The binder covered a patch on a bacterial GIY-YIG domain-containing protein where a helix lies beside a strand. The target's helix contributed Leu24, Glu25, Leu28, Val29, Gln32 and Met33, and its strand contributed Glu48 through Tyr52, with loop residues Glu35, Arg45 and Pro46 nearby. The binder was a 90-residue helical minibinder. All structures and outcomes here were computed rather than measured, so every verdict on binding is a prediction from a modelled interface.

Target sequence: MELSYVYILRCSDGTYYTGVASNLEKRLVDHQMGEDPKSYTAKRRPVELVWYSEFSDITIAISKEKQIKNWSKFKKEALIAGRYSDLPNLAKKKFN

Starting binder: MTEIETLKEFIEQLKVFRKEVERLEKMKGAAKSAVELAQMQVRVTERHLFKLIGRIAKKLSKKLAKEAKKEKKFDLKKAEEYYEKLNALQ

Structure prediction before any mutation:
Amino acid sequence: MELSYVYILRCSDGTYYTGVASNLEKRLVDHQMGEDPKSYTAKRRPVELVWYSEFSDITIAISKEKQIKNWSKFKKEALIAGRYSDLPNLAKKKFN
Amino acid sequence: MTEIETLKEFIEQLKVFRKEVERLEKMKGAAKSAVELAQMQVRVTERHLFKLIGRIAKKLSKKLAKEAKKEKKFDLKKAEEYYEKLNALQ
């Protein structure tokens, strides 16, 4: 069974990049090395891995990546800061 | 020179990430995903450093070879300088 990973990088300019990969470690090293010099992340190195999750179904991973990519900066930061075990409960969080 | 500065920065960051893994592994009740993220940060940083060292070494080696190839006349001082640079890589 091949696993897929959805991940979030914090870029040097404070923005976030969301991606999906089957080999997370290799993909992250490629980002830092600037293997594609015109890419979003290569221009904003260094980057930091701030969140990832593993999926057994690549179509679910791709769907999740598209979902998170469209989230606001605030929502991404809530995911990153809100503990990894708290992900299912983020929608129930009250903002007083 | 920015790659060498980047190398130094990530060496220090690796130390920070390794301490974080130790802290989380000793912490009662640490979330598994937090431990796994910290461990991934260590592995990725180690692999990044290995590749960056290789890239820097390759560029320096090519630069030295190009400089030596451009020498038109024997210059003992230059030969001694090349020796010192090459010796430092052993």

At the start, the binder's second helix supplied nearly all the contacts. Each mutant was compared with the baseline, meaning the best design up to that point.

## Mutant 1: position 41

Swapping glutamine 41 to arginine was predicted to improve binding. The glutamine had hydrogen bonded to the backbone of target Leu49. Arginine kept that bond and added a salt bridge to target Glu48, so its long, positively charged side chain apparently served both partners at once. Arg41 entered the baseline.

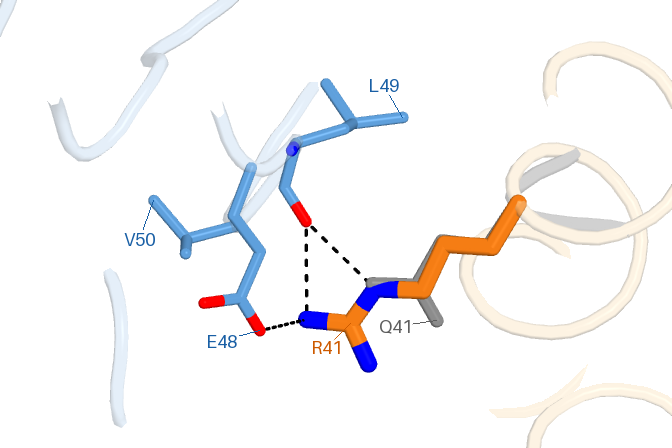
Glutamine 41 to arginine beside target Glu48, Leu49 and Val50, with the old side chain gray, the new one orange and target residues blue. Only one of the repeated predictions is pictured each time, with dashes for its possible hydrogen bonds; the description keeps to bonds found in a majority of the models.

## Mutant 2: position 10

Phenylalanine 10 to asparagine, applied to this baseline, gave about the same predicted binding. The ring, on the first helix, had only grazed target Gln32 and Pro46, and asparagine made no lasting contact. There was probably little to lose, and Phe10 stayed.

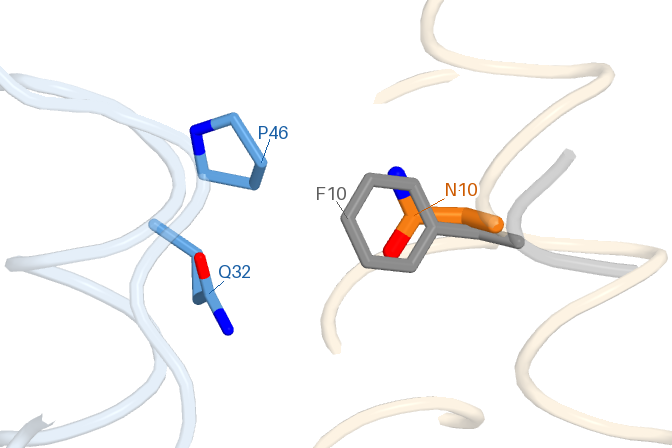
Phenylalanine 10 to asparagine, with target Gln32 and Pro46.

## Mutant 3: position 10

For phenylalanine 10 to methionine, the prediction was a looser binder than the baseline. Methionine also gave up the light contact with target Gln32 and Pro46, but asparagine had done that without penalty. Elsewhere, binder Arg55 lost its hydrogen bond to the backbone of target Met33, though it also escaped the like charge of target Arg45. The contacts left the cause unclear, and the swap was dropped.

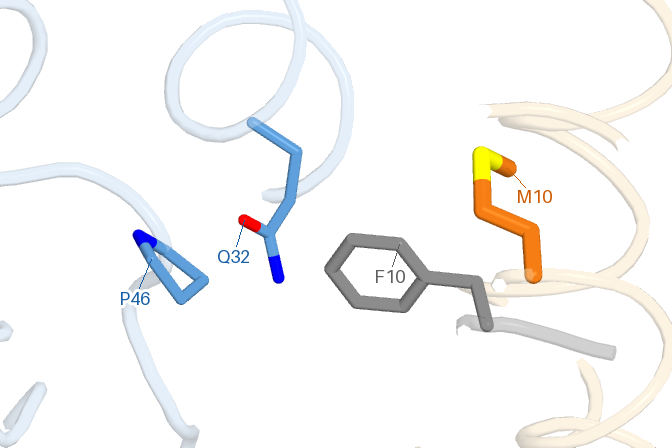
Phenylalanine 10 to methionine, with target Gln32 and Pro46.

## Mutant 4: position 52

When the binder took on leucine 52 to glutamate, modelled binding improved. Leucine, on the second helix, had only brushed target Met33, whereas glutamate rested against it. Binder Arg55 lost its contacts with that methionine and no longer sat near target Arg45. A negative charge may have eased the local crowding of positive ones, although similar Arg55 changes had accompanied a loss in mutant 3. Glu52 was carried forward.

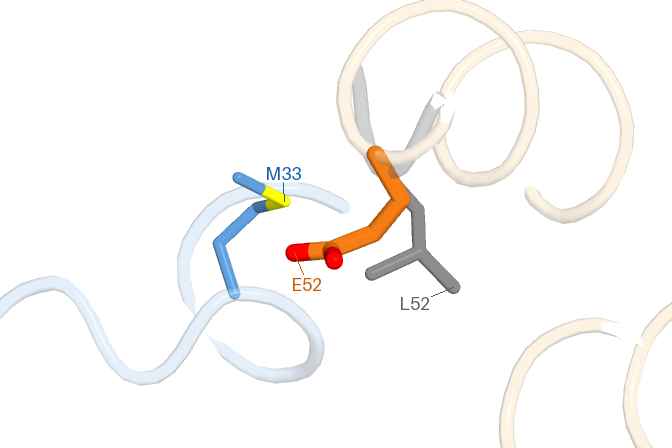
Leucine 52 to glutamate, with target Met33.

## Mutant 5: position 48

Histidine 48 to phenylalanine yielded a much tighter binder in the prediction. Both rings lay against target Gln32 and Met33, so the likely difference was chemical: phenylalanine is less polar, cheaper to take out of water and a good partner for methionine. Binder Phe10 also settled against target Gln32, while binder Glu52 eased away from target Met33. Phe48 joined the baseline.

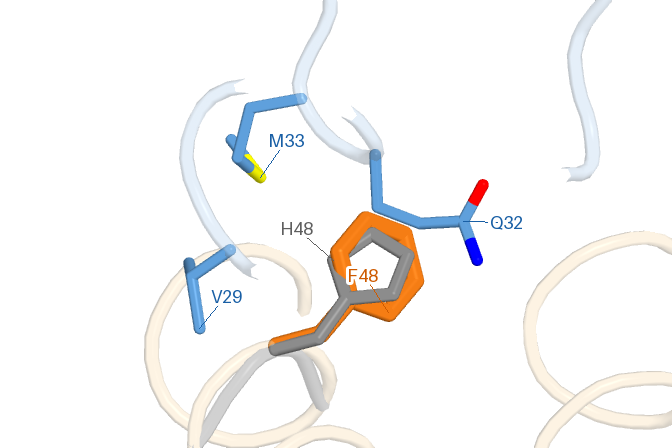
Histidine 48 to phenylalanine, with target Val29, Gln32 and Met33.

## Mutant 6: position 10

The phenylalanine 10 to glutamine mutant was predicted to be on par with the baseline. The ring's contact with target Gln32 gave way to a faint touch on that residue and target Pro46. As with asparagine, a polar amide seemed acceptable here, but the baseline kept Phe10.

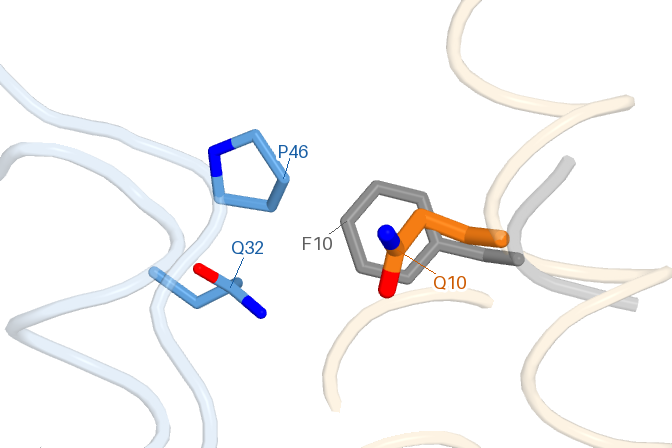
Phenylalanine 10 to glutamine, with target Gln32 and Pro46.

## Mutant 7: position 41

Swapping arginine 41 to valine resulted in a large predicted loss of binding. Valine still touched target Leu49, but its short, nonpolar side chain could form neither the backbone hydrogen bond nor the salt bridge to target Glu48. The binder shifted, bringing its Leu37 against target Tyr84 and its Lys51 against target Val29. Those contacts apparently could not replace the polar ones, and Arg41 stayed.

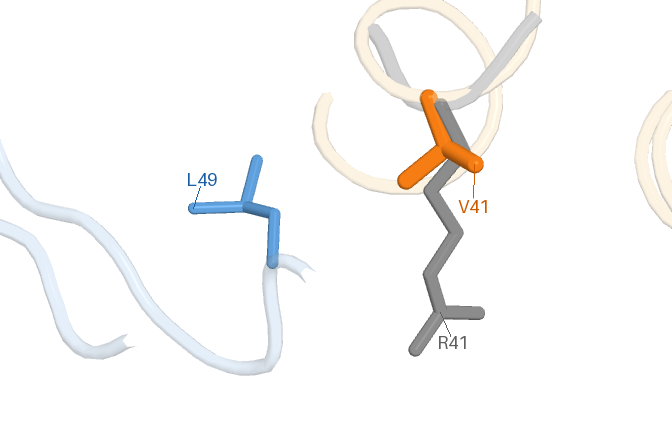
Arginine 41 to valine near target Leu49, with the old binder laid onto the new pose.

## Mutant 8: positions 10, 33, 41 and 48

Phenylalanine 10 to threonine, serine 33 to histidine, arginine 41 to tyrosine and phenylalanine 48 to glutamine, applied together, gave far looser predicted binding. The mutant could not be placed reliably on the target, so its contacts were unknown. Binder Ser33 had made no lasting contact, which left the removal of Arg41 and Phe48 as plausible causes, though neither was isolated. None of the swaps was kept.

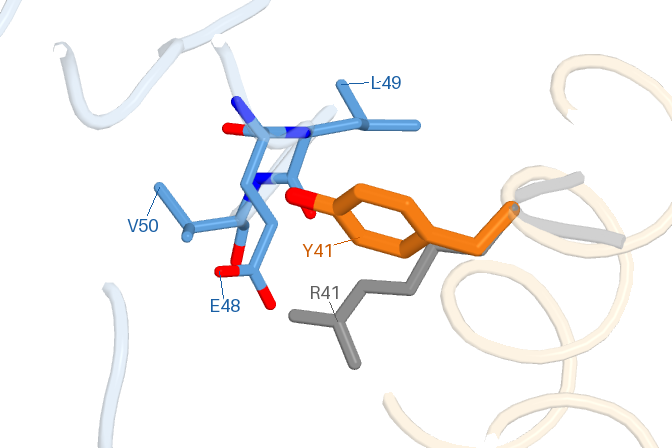
Arginine 41 to tyrosine near target Glu48, Leu49 and Val50, with the mutant laid onto the earlier design's pose.

## Mutant 9: position 52

For glutamate 52 back to leucine, the prediction was a much looser binder. Either side chain only skimmed target Met33. Binder Arg47 lost contact with target Val29, while binder Lys51 gained it along with a salt bridge to target Asp30, and binder Arg55 regained its bond to the target's Met33 backbone. The direction agreed with mutant 4, but these contacts did not explain so large a drop. Glu52 remained in the baseline.

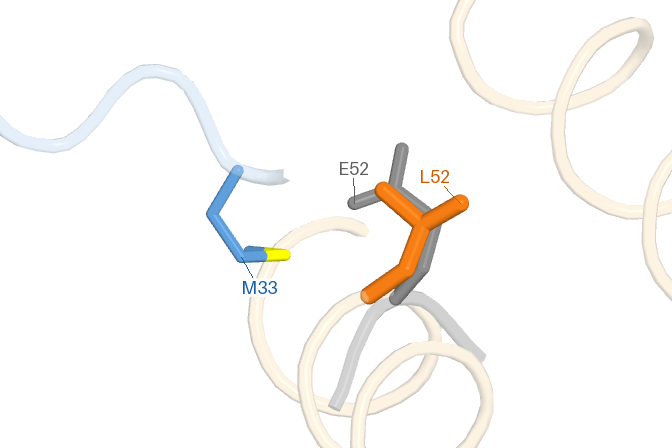
Glutamate 52 to leucine, with target Met33.

## Mutant 10: position 51

When the binder took on lysine 51 to phenylalanine, computed binding weakened. Lysine had lain against target Met33, whereas the ring managed only a glancing contact with target Val29. Lysine's flexible hydrocarbon stem probably followed this surface better than a rigid ring could, and it was retained.

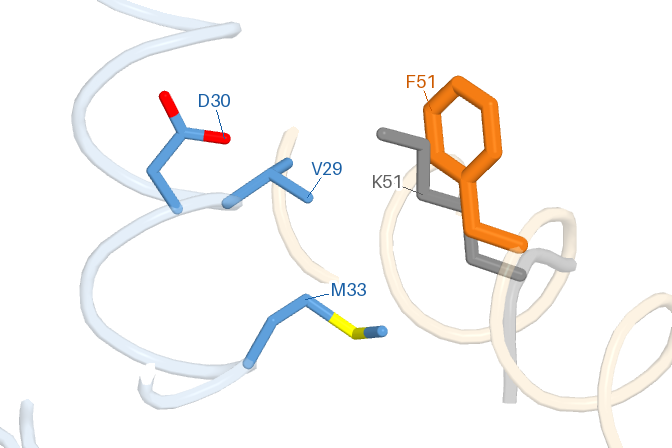
Lysine 51 to phenylalanine, with target Val29, Asp30 and Met33.

## Mutant 11: positions 33, 36, 37 and 40

Serine 33 to lysine, glutamate 36 to aspartate, leucine 37 to tyrosine and methionine 40 to phenylalanine together yielded far weaker predicted binding. No trustworthy arrangement of the complex emerged. In the baseline, binder Ser33 and Glu36 had made little or no contact, but Leu37 had covered target Leu49 through Tyr52, and Met40 had spanned target Leu24, Glu25, Leu49 and Tyr52. Aromatic rings may have overfilled that space, though no single swap could be blamed. The set was discarded.

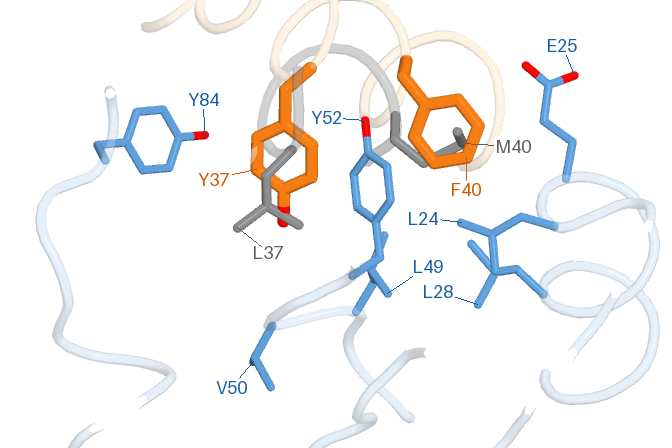
Methionine 40 to phenylalanine and leucine 37 to tyrosine, with target Leu24, Glu25, Leu28, Leu49, Val50, Tyr52 and Tyr84.

## Mutant 12: positions 10, 17, 41 and 44

With phenylalanine 10 to leucine, phenylalanine 17 to tyrosine, arginine 41 to asparagine and valine 44 to methionine, binding was expected to be far looser than the baseline's. On the binder's first helix, Leu10 lost touch with target Gln32 and Tyr17 just reached target Glu48. On the second, Met44 met target Leu28 as valine had, and Asn41 kept the bond to the target's Leu49 backbone without the salt bridge. That missing charge pair was one plausible contributor. Nothing was carried forward.

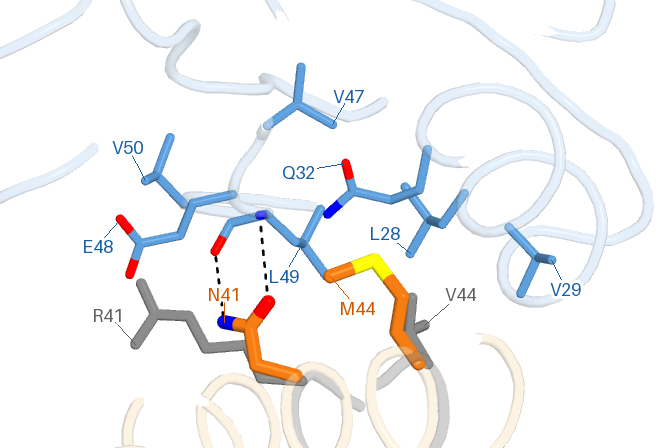
Valine 44 to methionine and arginine 41 to asparagine, with target Leu28, Val29, Gln32 and Val47 through Val50.

## Mutant 13: positions 17, 34, 36 and 41

Taking on phenylalanine 17 to tyrosine, alanine 34 to lysine, glutamate 36 to lysine and arginine 41 to lysine brought a large loss of modelled binding. Binder Tyr17 gained a hydrogen bond to target Glu48, and binder Lys41 preserved the salt bridge but lost the bond to the target's Leu49 backbone. Binder Lys34 found no lasting partner, while Lys36 grazed target Tyr52 and Glu54. The missing backbone bond or the clustered positive charge could have been responsible. The baseline stood.

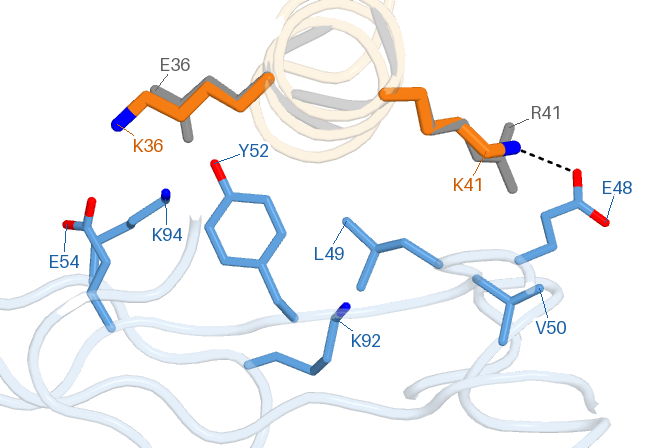
Arginine 41 to lysine and glutamate 36 to lysine, with target residues including Glu48, Leu49, Tyr52 and Glu54.

## Mutant 14: positions 10, 17, 47 and 52

Phenylalanine 10 to glutamine, phenylalanine 17 to tyrosine, arginine 47 to glutamine and glutamate 52 to leucine, applied together, yielded a tighter predicted binder. Where Phe17 had made no stable contact, tyrosine leaned on target Glu48 and hydrogen bonded to it. Binder Arg41 now lay against that glutamate without a salt bridge, keeping its backbone bond. Binder Gln47 stayed on target Val29 and traded contact with target Lys26 for a hydrogen bond to target Glu25. Binder Arg55 returned to target Met33, while Gln10 and Leu52 touched the target only lightly.

Alone on this same baseline, Gln10 had been neutral and Leu52 strongly unfavorable. That pointed toward Tyr17, Gln47 or an effect of the combination, without separating them. All four swaps were carried forward.

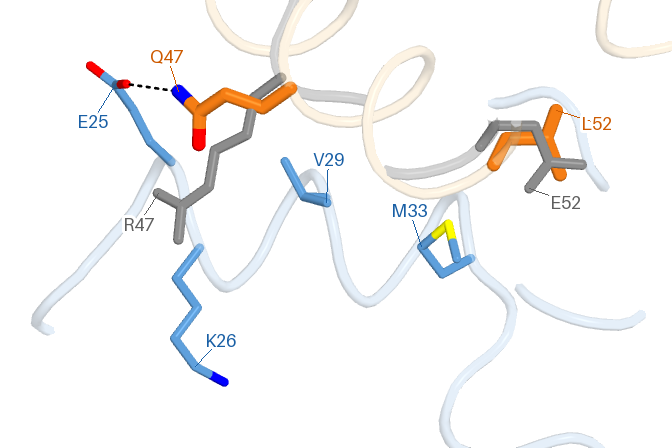
Arginine 47 to glutamine and glutamate 52 to leucine, with target Glu25, Lys26, Val29 and Met33.

## Mutant 15: position 48

For phenylalanine 48 to tyrosine, predicted binding was about level with the new baseline. The ring still sat against target Gln32 and Met33, and its hydroxyl found no evident partner. Binder Tyr17 and Arg41 lost some close packing with target Glu48 and Leu49, respectively, at no clear cost. Phe48 stayed.

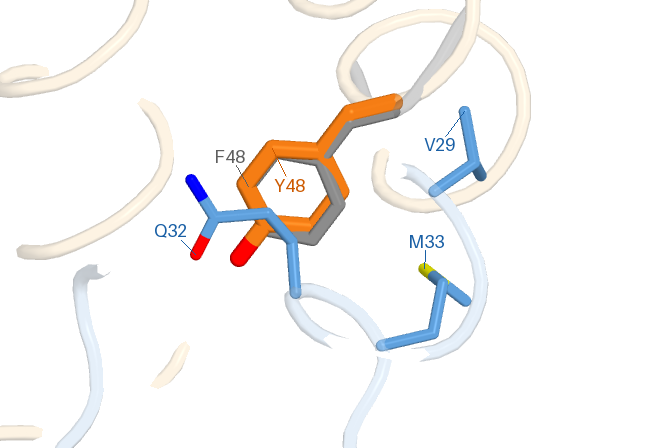
Phenylalanine 48 to tyrosine, with target Val29, Gln32 and Met33.

## Mutant 16: positions 9, 36, 40 and 48

When the binder took on glutamate 9 to leucine, glutamate 36 to arginine, methionine 40 to isoleucine and phenylalanine 48 to valine, computed binding hardly changed. Binder positions 9 and 36 made faint contacts at most, before or after. Ile40 held target Leu49 and Tyr52 but released Leu24 and Glu25, and Val48 kept target Gln32 while trading Met33 for Val29. Binder Leu52 replaced Arg55 against target Met33, perhaps compensating, while Tyr17 and Arg41 again lost some packing. Aliphatic replacements seemed tolerable in this combination, but none was adopted.

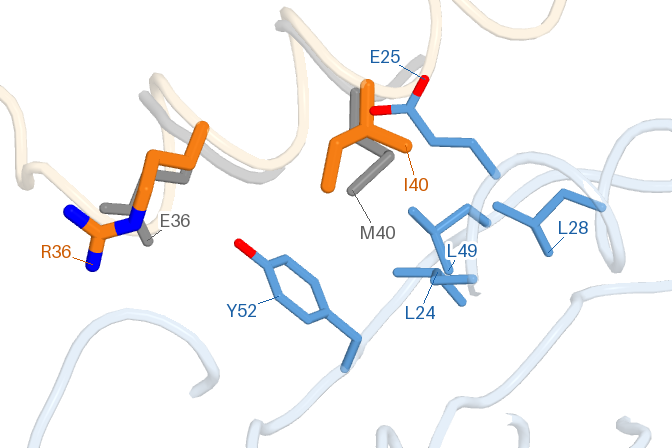
Methionine 40 to isoleucine and glutamate 36 to arginine, with target Leu24, Glu25, Leu28, Leu49 and Tyr52.

## Mutant 17: position 37

Leucine 37 to isoleucine gave a binder predicted to be roughly equivalent to the baseline. Isoleucine stayed against target Leu49 and Tyr52 but lost Val50, while binder Met40 picked up target Leu28. Similar size and hydrophobicity probably made it an even exchange, and Leu37 was kept.

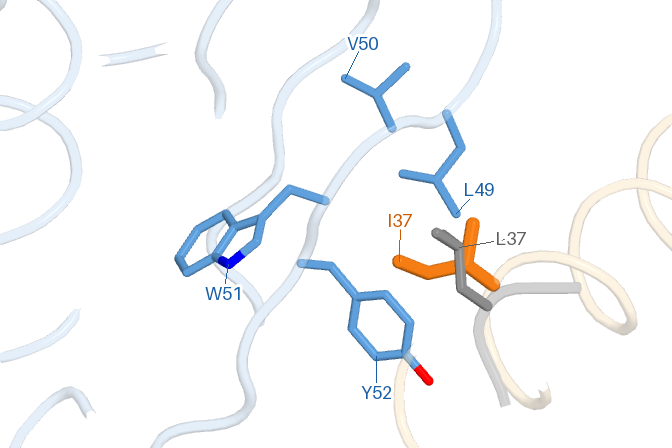
Leucine 37 to isoleucine, with target Leu49, Val50, Trp51 and Tyr52.

## The best design and what the target favored

Mutant 14 was the best overall, with a confidently modelled interface and far better predicted binding than the start. It differed by Gln10, Tyr17, Arg41, Gln47 and Phe48, with position 52 back at leucine.

Final binder: MTEIETLKEQIEQLKVYRKEVERLEKMKGAAKSAVELAQMRVRVTEQFLFKLIGRIAKKLSKKLAKEAKKEKKFDLKKAEEYYEKLNALQ

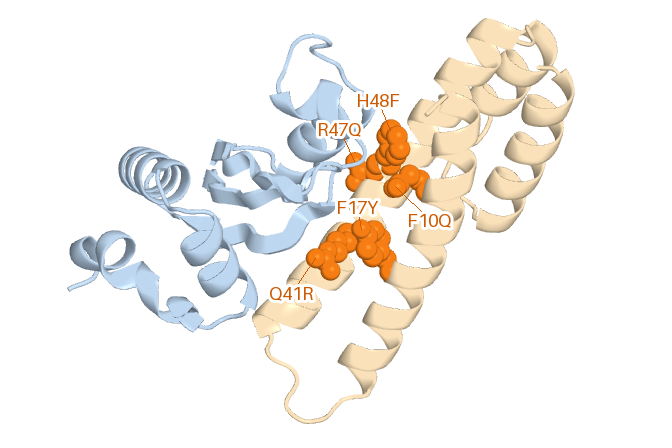
The whole final complex, with the target pale blue, the binder pale orange and side chains that differ from the start as orange spheres.

The predictions favored a helix presenting medium-sized nonpolar side chains at binder positions 37, 40 and 44 to target Leu24, Leu28, Leu49 and Tyr52. At position 48, facing target Gln32 and Met33, phenylalanine far outperformed histidine, tyrosine matched phenylalanine, and valine was tolerated within a combination. Position 41 favored arginine, which could reach target Glu48 while bonding to the Leu49 backbone.

Around that center, the best design paired binder Tyr17 with target Glu48, binder Arg43 and Gln47 with target Glu25, and binder Arg55 with target Glu35, although none of these pairings was tested alone. Position 10 accepted polar amides, and position 52 favored glutamate in single swaps even though the best design carried leucine.

The predictions argued against replacing binder Arg41, putting phenylalanine in place of Lys51 or using methionine at position 10. More tentatively, they also disfavored bulky rings at both 37 and 40, or a cluster of lysines at 34, 36 and 41.